Engineer: The target is the bacteriocin immunity protein from Leuconostoc.

Target sequence: MNRKKTQFWQMVNEIATDSSSDISRQEREILAHANQNMEHGIDDIKVAEDLKYKLSEQFITQGRLSATLVPIQSELLRLYLGYGRRDNISL

Starting binder: MSKKEKKRKELRKEVRKAAKAVVRMIREELKGKPISPSIEILESPPSFMKLLDILLMERPDLFLEYSGEEIAEEWKKEAKRLAKALLEALQ

Backbone model:
């Protein structure tokens, strides 16, 4: 796992474990679940896909994504938007 | 026009731009299949997730300025407009 991905998961862990983080309880649970999967050695691509889906689903159903998590989800997409998922038409 | 209307105009512009990319992505996914883009596909949650991915990658700042409800409302309006245009083009 490269340095940028390692730093990303460190940041996710810091946000999830810092009780002062300005995120909802549901968002904290989503991040904590991703941390547990990473600690248990689940493939980081699979953990990232699940994290993306859960944050997006929460946004669709709840209408909210905490400002703290906007850069998290943006960086998640940047790091894990793989070959073949990029829409060349959108560029 | 009021300040609120001017702010909403920028969101509408960016949602329309992203929605065009969503349509292009869907057309590419359906290429070579006996299925054409439909109202049901455009209004589905997977299409909205494509929109969110595009906006978070290209304009994450919008998620700091607009609520999820505002973004969802603009997407629903645009999806309905595109679905109506597609239906009229088939008649």
């Amino acid at each position: 796992m490269n340095r940028k991905k390692t730093q990303f998961w460190q940041m996710v862990n810091e946000i999830a474990t810092d009780s002062s983080s300005d995120i909802s309880r549901q968002e904290r649970e989503i991040l904590a679940h991703a941390n547990q999967n990473m600690e248990h050695g689940i493939d980081d691509i699979k953990v990232a896909e699940d994290l993306k889906y859960k944050l997006s689903e929460q946004f669709i159903t709840q209408g909210r994504l905490s400002a703290t998590l906007v850069p998290i989800q943006s960086e998640l997409l940047r790091l894990y938007l793989g070959y073949g998922r990029r829409d060349n038409i959108s560029l | 026009m009021s300040k609120k209307e001017k702010k909403r105009k920028e969101l509408r512009k960016e949602v329309r731009k992203a929605a065009k990319a969503v349509v292009r992505m869907i057309r590419e996914e359906l290429k070579g299949k006996p299925i054409s883009p439909s109202i049901e596909i455009l209004e589905s949650p997977p299409s909205f997730m494509k929109l969110l991915d595009i906006l978070l990658m290209e304009r994450p700042d919008l998620f700091l300025e607009y609520s999820g409800e505002e973004i969802a409302e603009e997407w629903k309006k645009e999806a309905k407009r595109l679905a109506k245009a597609l239906l009229e083009a088939l008649q």

Analyst: Every structure and outcome here is a prediction, with no measured affinity behind it.

Engineer: How does P60F+G68L fare? Binder Pro60 grazes target Val70 and Ser74, while Gly68 shares a backbone hydrogen bond with target Gly63.

Analyst: Predicted affinity is much lower, with no reliable placement of the binder. Leucine may crowd the close backbone approach, but either mutation could be responsible.

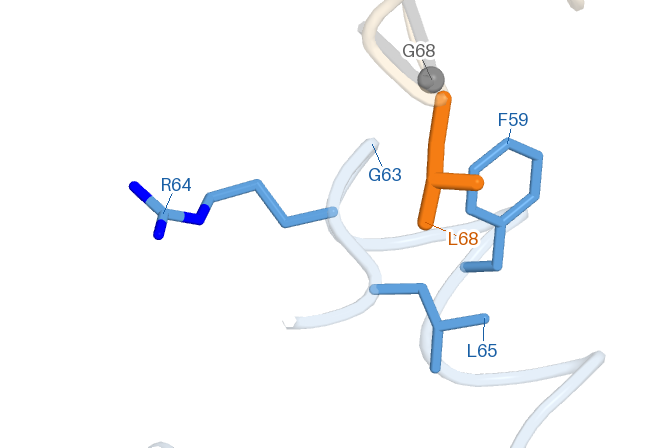
G68L overlaid on the earlier pose near target Phe59 and Gly63, with the old residue gray, the new orange and the target blue. Each close-up shows one of several predicted models, with close polar atoms joined by dashes; the text counts only contacts that most of the models share.

Engineer: What about L56M+P60I+S67P? Binder Leu56 meets target Gln73, Ser74 and Leu77; Pro60 skims target Val70 and Ser74, and Ser67 target Gly63.

Analyst: A predicted loss. The bound arrangement is uncertain, so contacts cannot explain it.

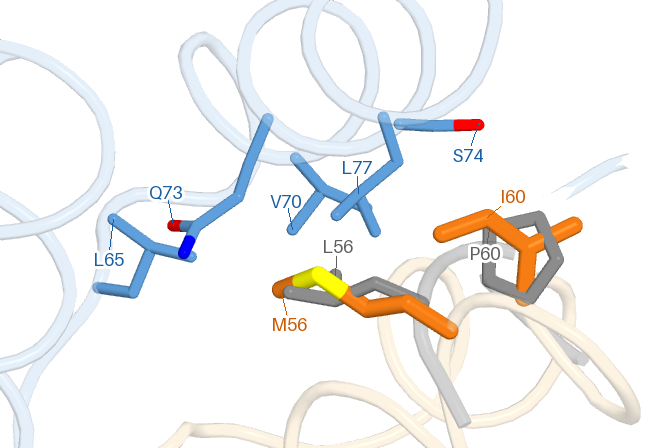
L56M+P60I near target Val70, Gln73, Ser74 and Leu77.

Engineer: And M49H+I54V? Binder Met49 rests against target Tyr53, Ser56, Glu57 and Ile60; Ile54 has no consistent contact.

Analyst: Predicted affinity is higher, and this variant becomes the template. His49 keeps those neighbors and adds a hydrogen bond to target Glu57, while Val54 stays unengaged. Histidine plausibly suits this partly polar patch, though its effect is not isolated.

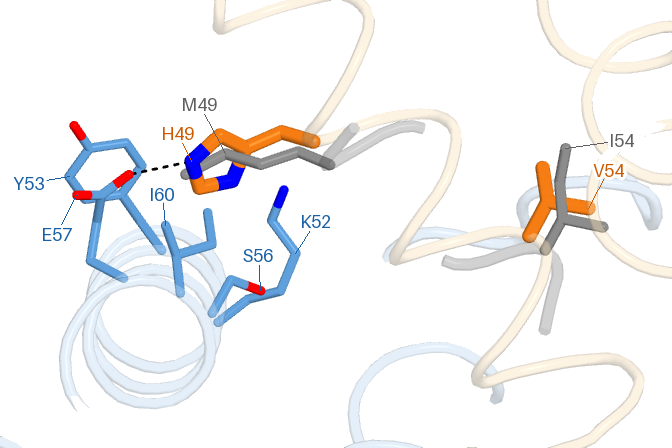
M49H+I54V with target Tyr53, Ser56, Glu57 and Ile60.

Engineer: What does L52M+D53E+L56F do? Binder Leu52 touches target Phe59 and Ile60. Asp53 forms a salt bridge with target Lys52, hydrogen-bonds to Tyr83 and shares target Leu77 with Leu56.

Analyst: It is predicted to be damaging. Met52 keeps its partners and Phe56 additionally reaches target Leu65 and Val70, but Glu53 retains only the salt bridge. Binder Met57 also loses target Tyr83. The longer acid may fit poorly, outweighing the added packing.

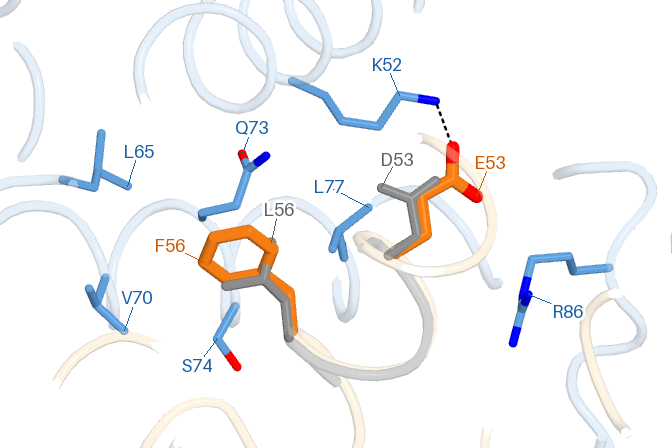
D53E+L56F near target Lys52, Leu65, Val70 and Leu77.

Engineer: What about M25I+M57L? Both binder methionines contact target Tyr83, and Met57 also meets target Leu77.

Analyst: A predicted gain, so both enter the template. Ile25 keeps target Tyr83, while Leu57 lies against target Leu77 and Arg78. These less flexible side chains may cost less to order on binding; their separate contributions are unknown.

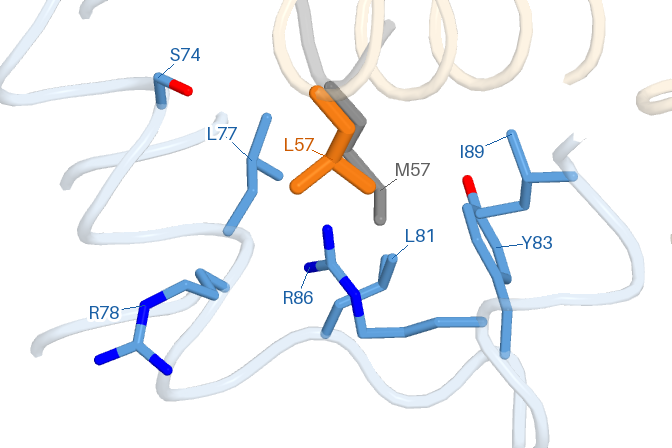
M57L near target Leu77, Arg78 and Tyr83.

Engineer: And K20Q+H49F+Y66R? Binder Lys20 has no regular partner, His49 hydrogen-bonds to target Glu57, and Tyr66's backbone bonds to target Arg64.

Analyst: Predicted affinity falls sharply, and no dependable complex emerges. Phenylalanine cannot supply histidine's hydrogen bond, a possible cause, though the other mutations may contribute.

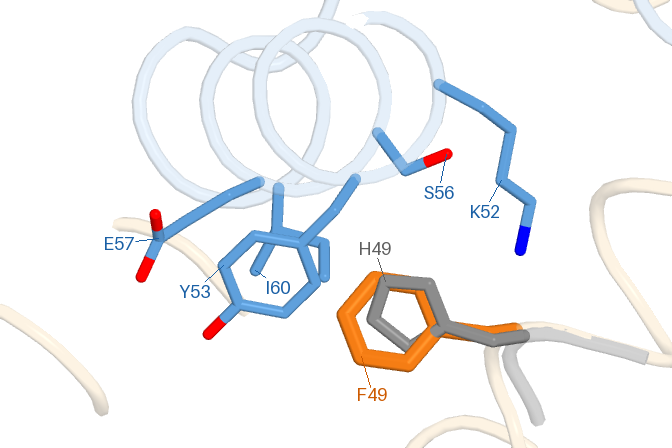
H49F near target Tyr53, Glu57 and Ile60.

Engineer: How about S67P alone? This binder loop serine brushes target Phe59, Gly63 and Arg64.

Analyst: A large predicted loss. Those light contacts persist and binder Arg24 gains target Leu91, but binder Phe63 loses target Val70, and Tyr66 its bond to target Arg64. Proline's constrained backbone probably distorts the surrounding segment.

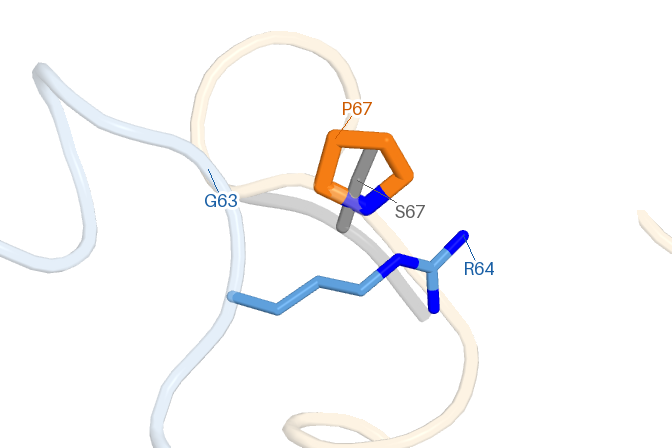
S67P beside target Gly63 and Arg64.

Engineer: And K17I? Binder Lys17 only grazes target Leu91.

Analyst: It is predicted to be tolerated, and the template stays as it is. Ile17 makes no lasting contact, suggesting little was at stake.

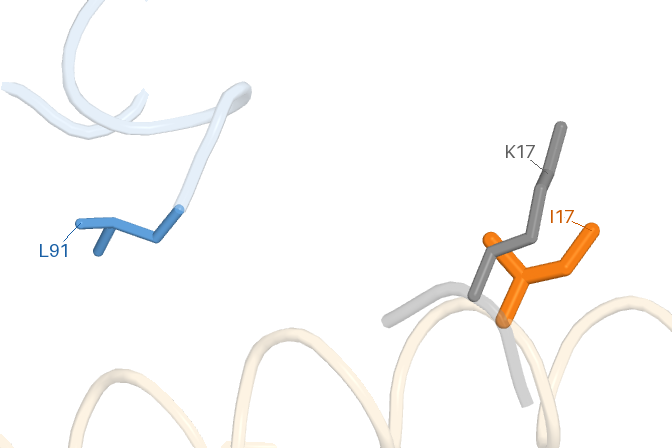
K17I with target Leu91.

Engineer: What about G68S, where the binder's glycine bonds backbone to backbone with target Gly63?

Analyst: This is predicted to be advantageous and joins the template. Ser68 preserves that bond, nestles against target Phe59, Ile60 and Gly63, and hydrogen-bonds to the backbones of the first two. Its small hydroxyl-bearing side chain apparently satisfies exposed backbone groups, outweighing the loss of binder Tyr66's bond to target Arg64.

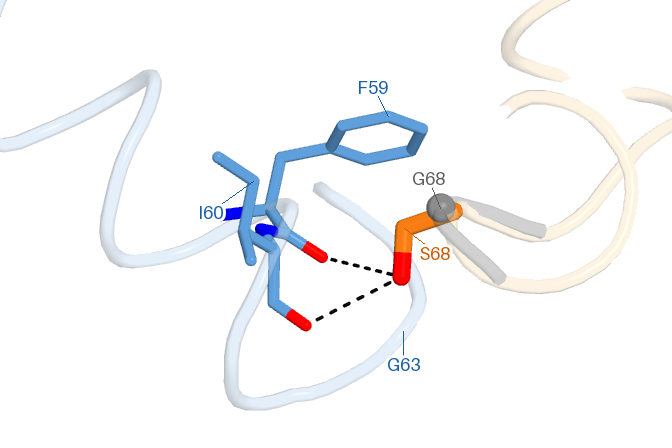
G68S beside target Phe59, Ile60 and Gly63.

Engineer: How does K20R+L52F+S68Q compare? Binder Lys20 is unengaged, while Leu52 and Ser68 both meet target Phe59 and Ile60.

Analyst: Predicted affinity is far lower. Arg20 stays unengaged and Phe52 keeps its partners, but Gln68 makes contact without serine's hydrogen bonds. Binder Leu64 also loses its backbone bond to target Arg64. Glutamine may be too long here, although Phe52's bulk could matter too.

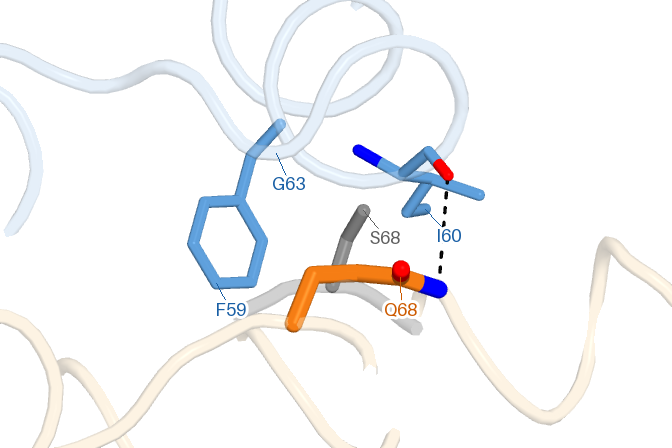
S68Q beside target Phe59, Ile60 and Gly63.

Engineer: And L52W+E65Q? Binder Leu52 sits against target Phe59 and Ile60, and Glu65 skims target Arg64.

Analyst: The predicted loss is large. Trp52 meets target Ser56, Phe59, Leu65 and Gln73 but leaves Ile60, and Gln65 has no stable contact. Binder Ser68 also loses target Ile60, and Ile25 target Tyr83. The big ring may shift the binder's seating.

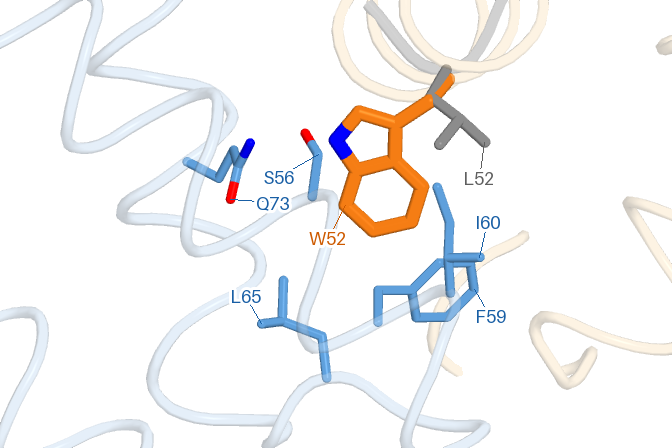
L52W among target Ser56, Phe59, Ile60, Leu65 and Gln73.

Engineer: What about L52M alone, at that same patch?

Analyst: Predicted affinity is essentially unchanged, so leucine stays. Met52 keeps target Phe59 and Ile60 and adds Ser56. A flexible chain of similar size seems to fit, which points to D53E or L56F in the earlier combined loss.

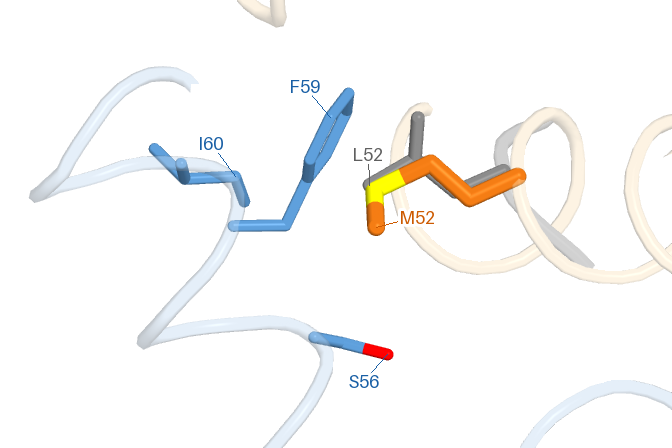
L52M near target Ser56, Phe59 and Ile60.

Engineer: And I25L? Binder Ile25 leans on target Tyr83.

Analyst: Neutral in the prediction, and the template keeps isoleucine. Leu25 touches the same ring, so either hydrophobic shape appears adequate.

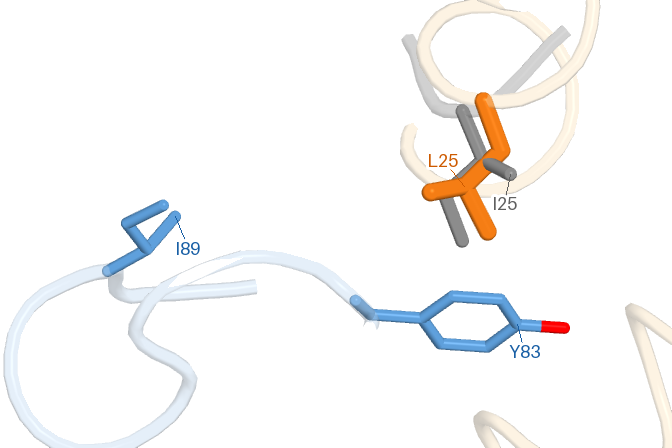
I25L near target Tyr83 and Ile89.

Engineer: What does K7R+E58K+S67T do? Binder Lys7 lacks a regular partner, Glu58 grazes target Ile89, and Ser67 brushes target Phe59, Gly63 and Arg64.

Analyst: Predicted affinity rises, and all three enter the template. Arg7 remains unengaged, Lys58 skims target Ser90, and Thr67 settles against target Arg64. Threonine's extra methyl may improve the fit, but the charge reversal at binder position 58 could also help.

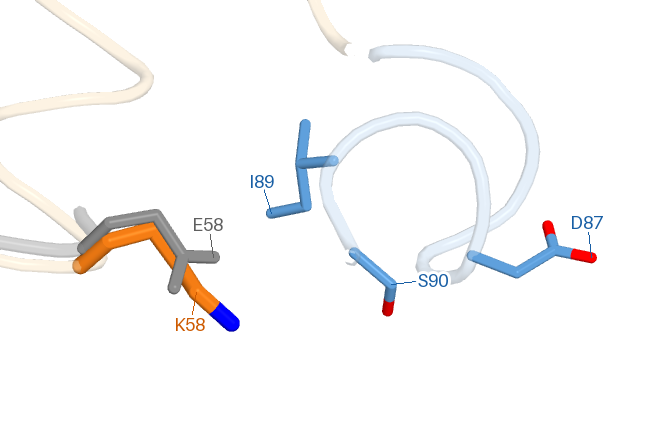
E58K near target Asp87, Ile89 and Ser90.

Engineer: How about R24L? Binder Arg24 hydrogen-bonds to the backbone of target Ser90.

Analyst: No clear change is predicted, so arginine stays. Leu24 lightly contacts target Asn88 and Ile89, and binder Asp53 gains target Leu81. The lost bond seems dispensable or compensated.

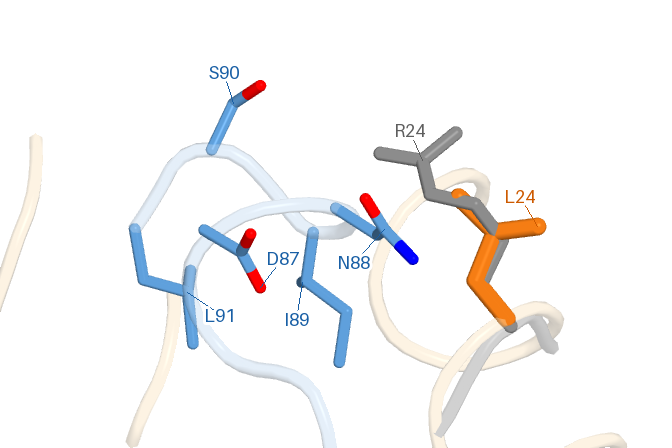
R24L near target Asn88, Ile89 and Ser90.

Engineer: And R24N+S68R+I71R? Binder Arg24 bonds to target Ser90, Ser68 bonds to target Phe59, Ile60 and Gly63, and Ile71 rests on that phenylalanine.

Analyst: It is predicted to be severely damaging, with no trustworthy binding geometry. Long, charged arginines probably suit neither the tight backbone site nor the hydrophobic surface beside it, though no mutation is isolated.

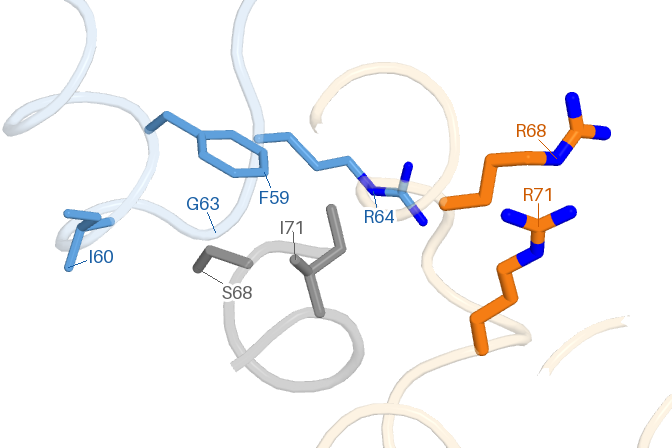
S68R+I71R overlaid on the earlier pose near target Phe59, Ile60 and Gly63.

Engineer: What about R24H+E28Q+I71E? Binder Arg24 and Ile71 have those same partners, and Glu28 grazes target Asn88.

Analyst: Predicted affinity drops steeply. His24 only brushes target Asn88, while Gln28 and Glu71 hold no contact. Packing shifts: binder Trp75 reaches target Phe59, but Phe48 loses target Ile60 and Leu56 target Leu77. Since R24L is tolerated, a charge replacing Ile71 is the likelier cause.

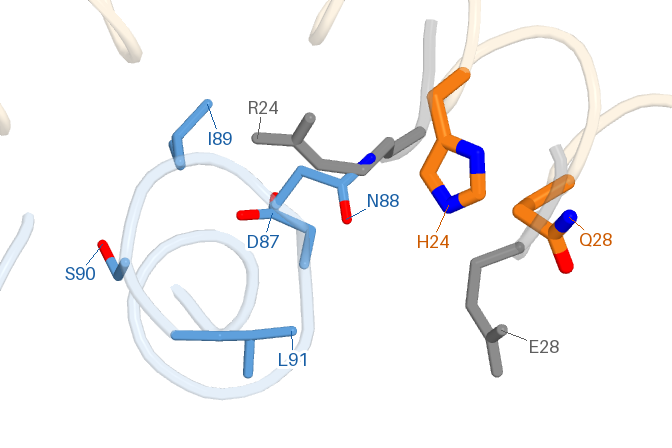
R24H+E28Q near target Asn88, Ile89 and Ser90.

Engineer: Which design is best overall?

Analyst: The template carrying K7R+M25I+M49H+I54V+M57L+E58K+S67T+G68S. Its predicted affinity is much higher than the starting binder's, and its interface is modelled with confidence.

Final sequence: MSKKEKRRKELRKEVRKAAKAVVRIIREELKGKPISPSIEILESPPSFHKLLDVLLLKRPDLFLEYTSEEIAEEWKKEAKRLAKALLEALQ

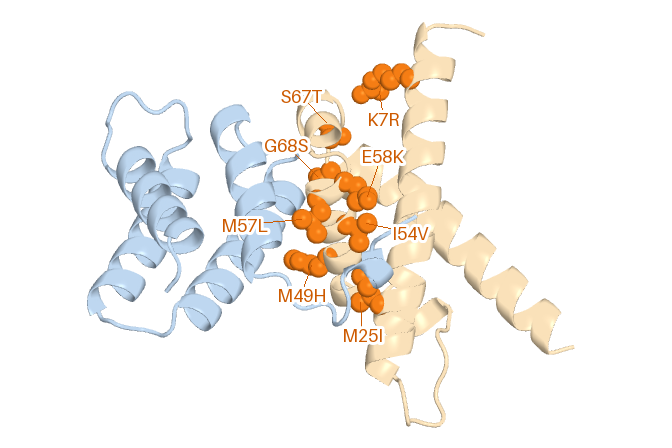
The final complex, with the target pale blue, the binder pale orange and the mutated side chains as orange spheres.

Engineer: What does this target want from a binder?

Analyst: The predictions favor hydrophobic cover for target Phe59, Ile60 and Val70, supplied by binder Phe48, Leu52, Phe63, Leu64 and Ile71. Binder Leu56 and Leu57 cover target Leu77, and isoleucine or leucine at binder position 25 meets target Tyr83.

Around these, they favor closely fitted polar groups: binder His49 for target Glu57, Asp53 for target Lys52 and Tyr83, and Thr67 against target Arg64. Binder Ser68, bonding to the target's backbone, is the only gain shown by a lone mutation.

In the binder, they argue against proline at 67. With less certainty, because the mutations come in combinations, they also disfavor aromatic bulk at 52, larger side chains at 68 and charge at 71.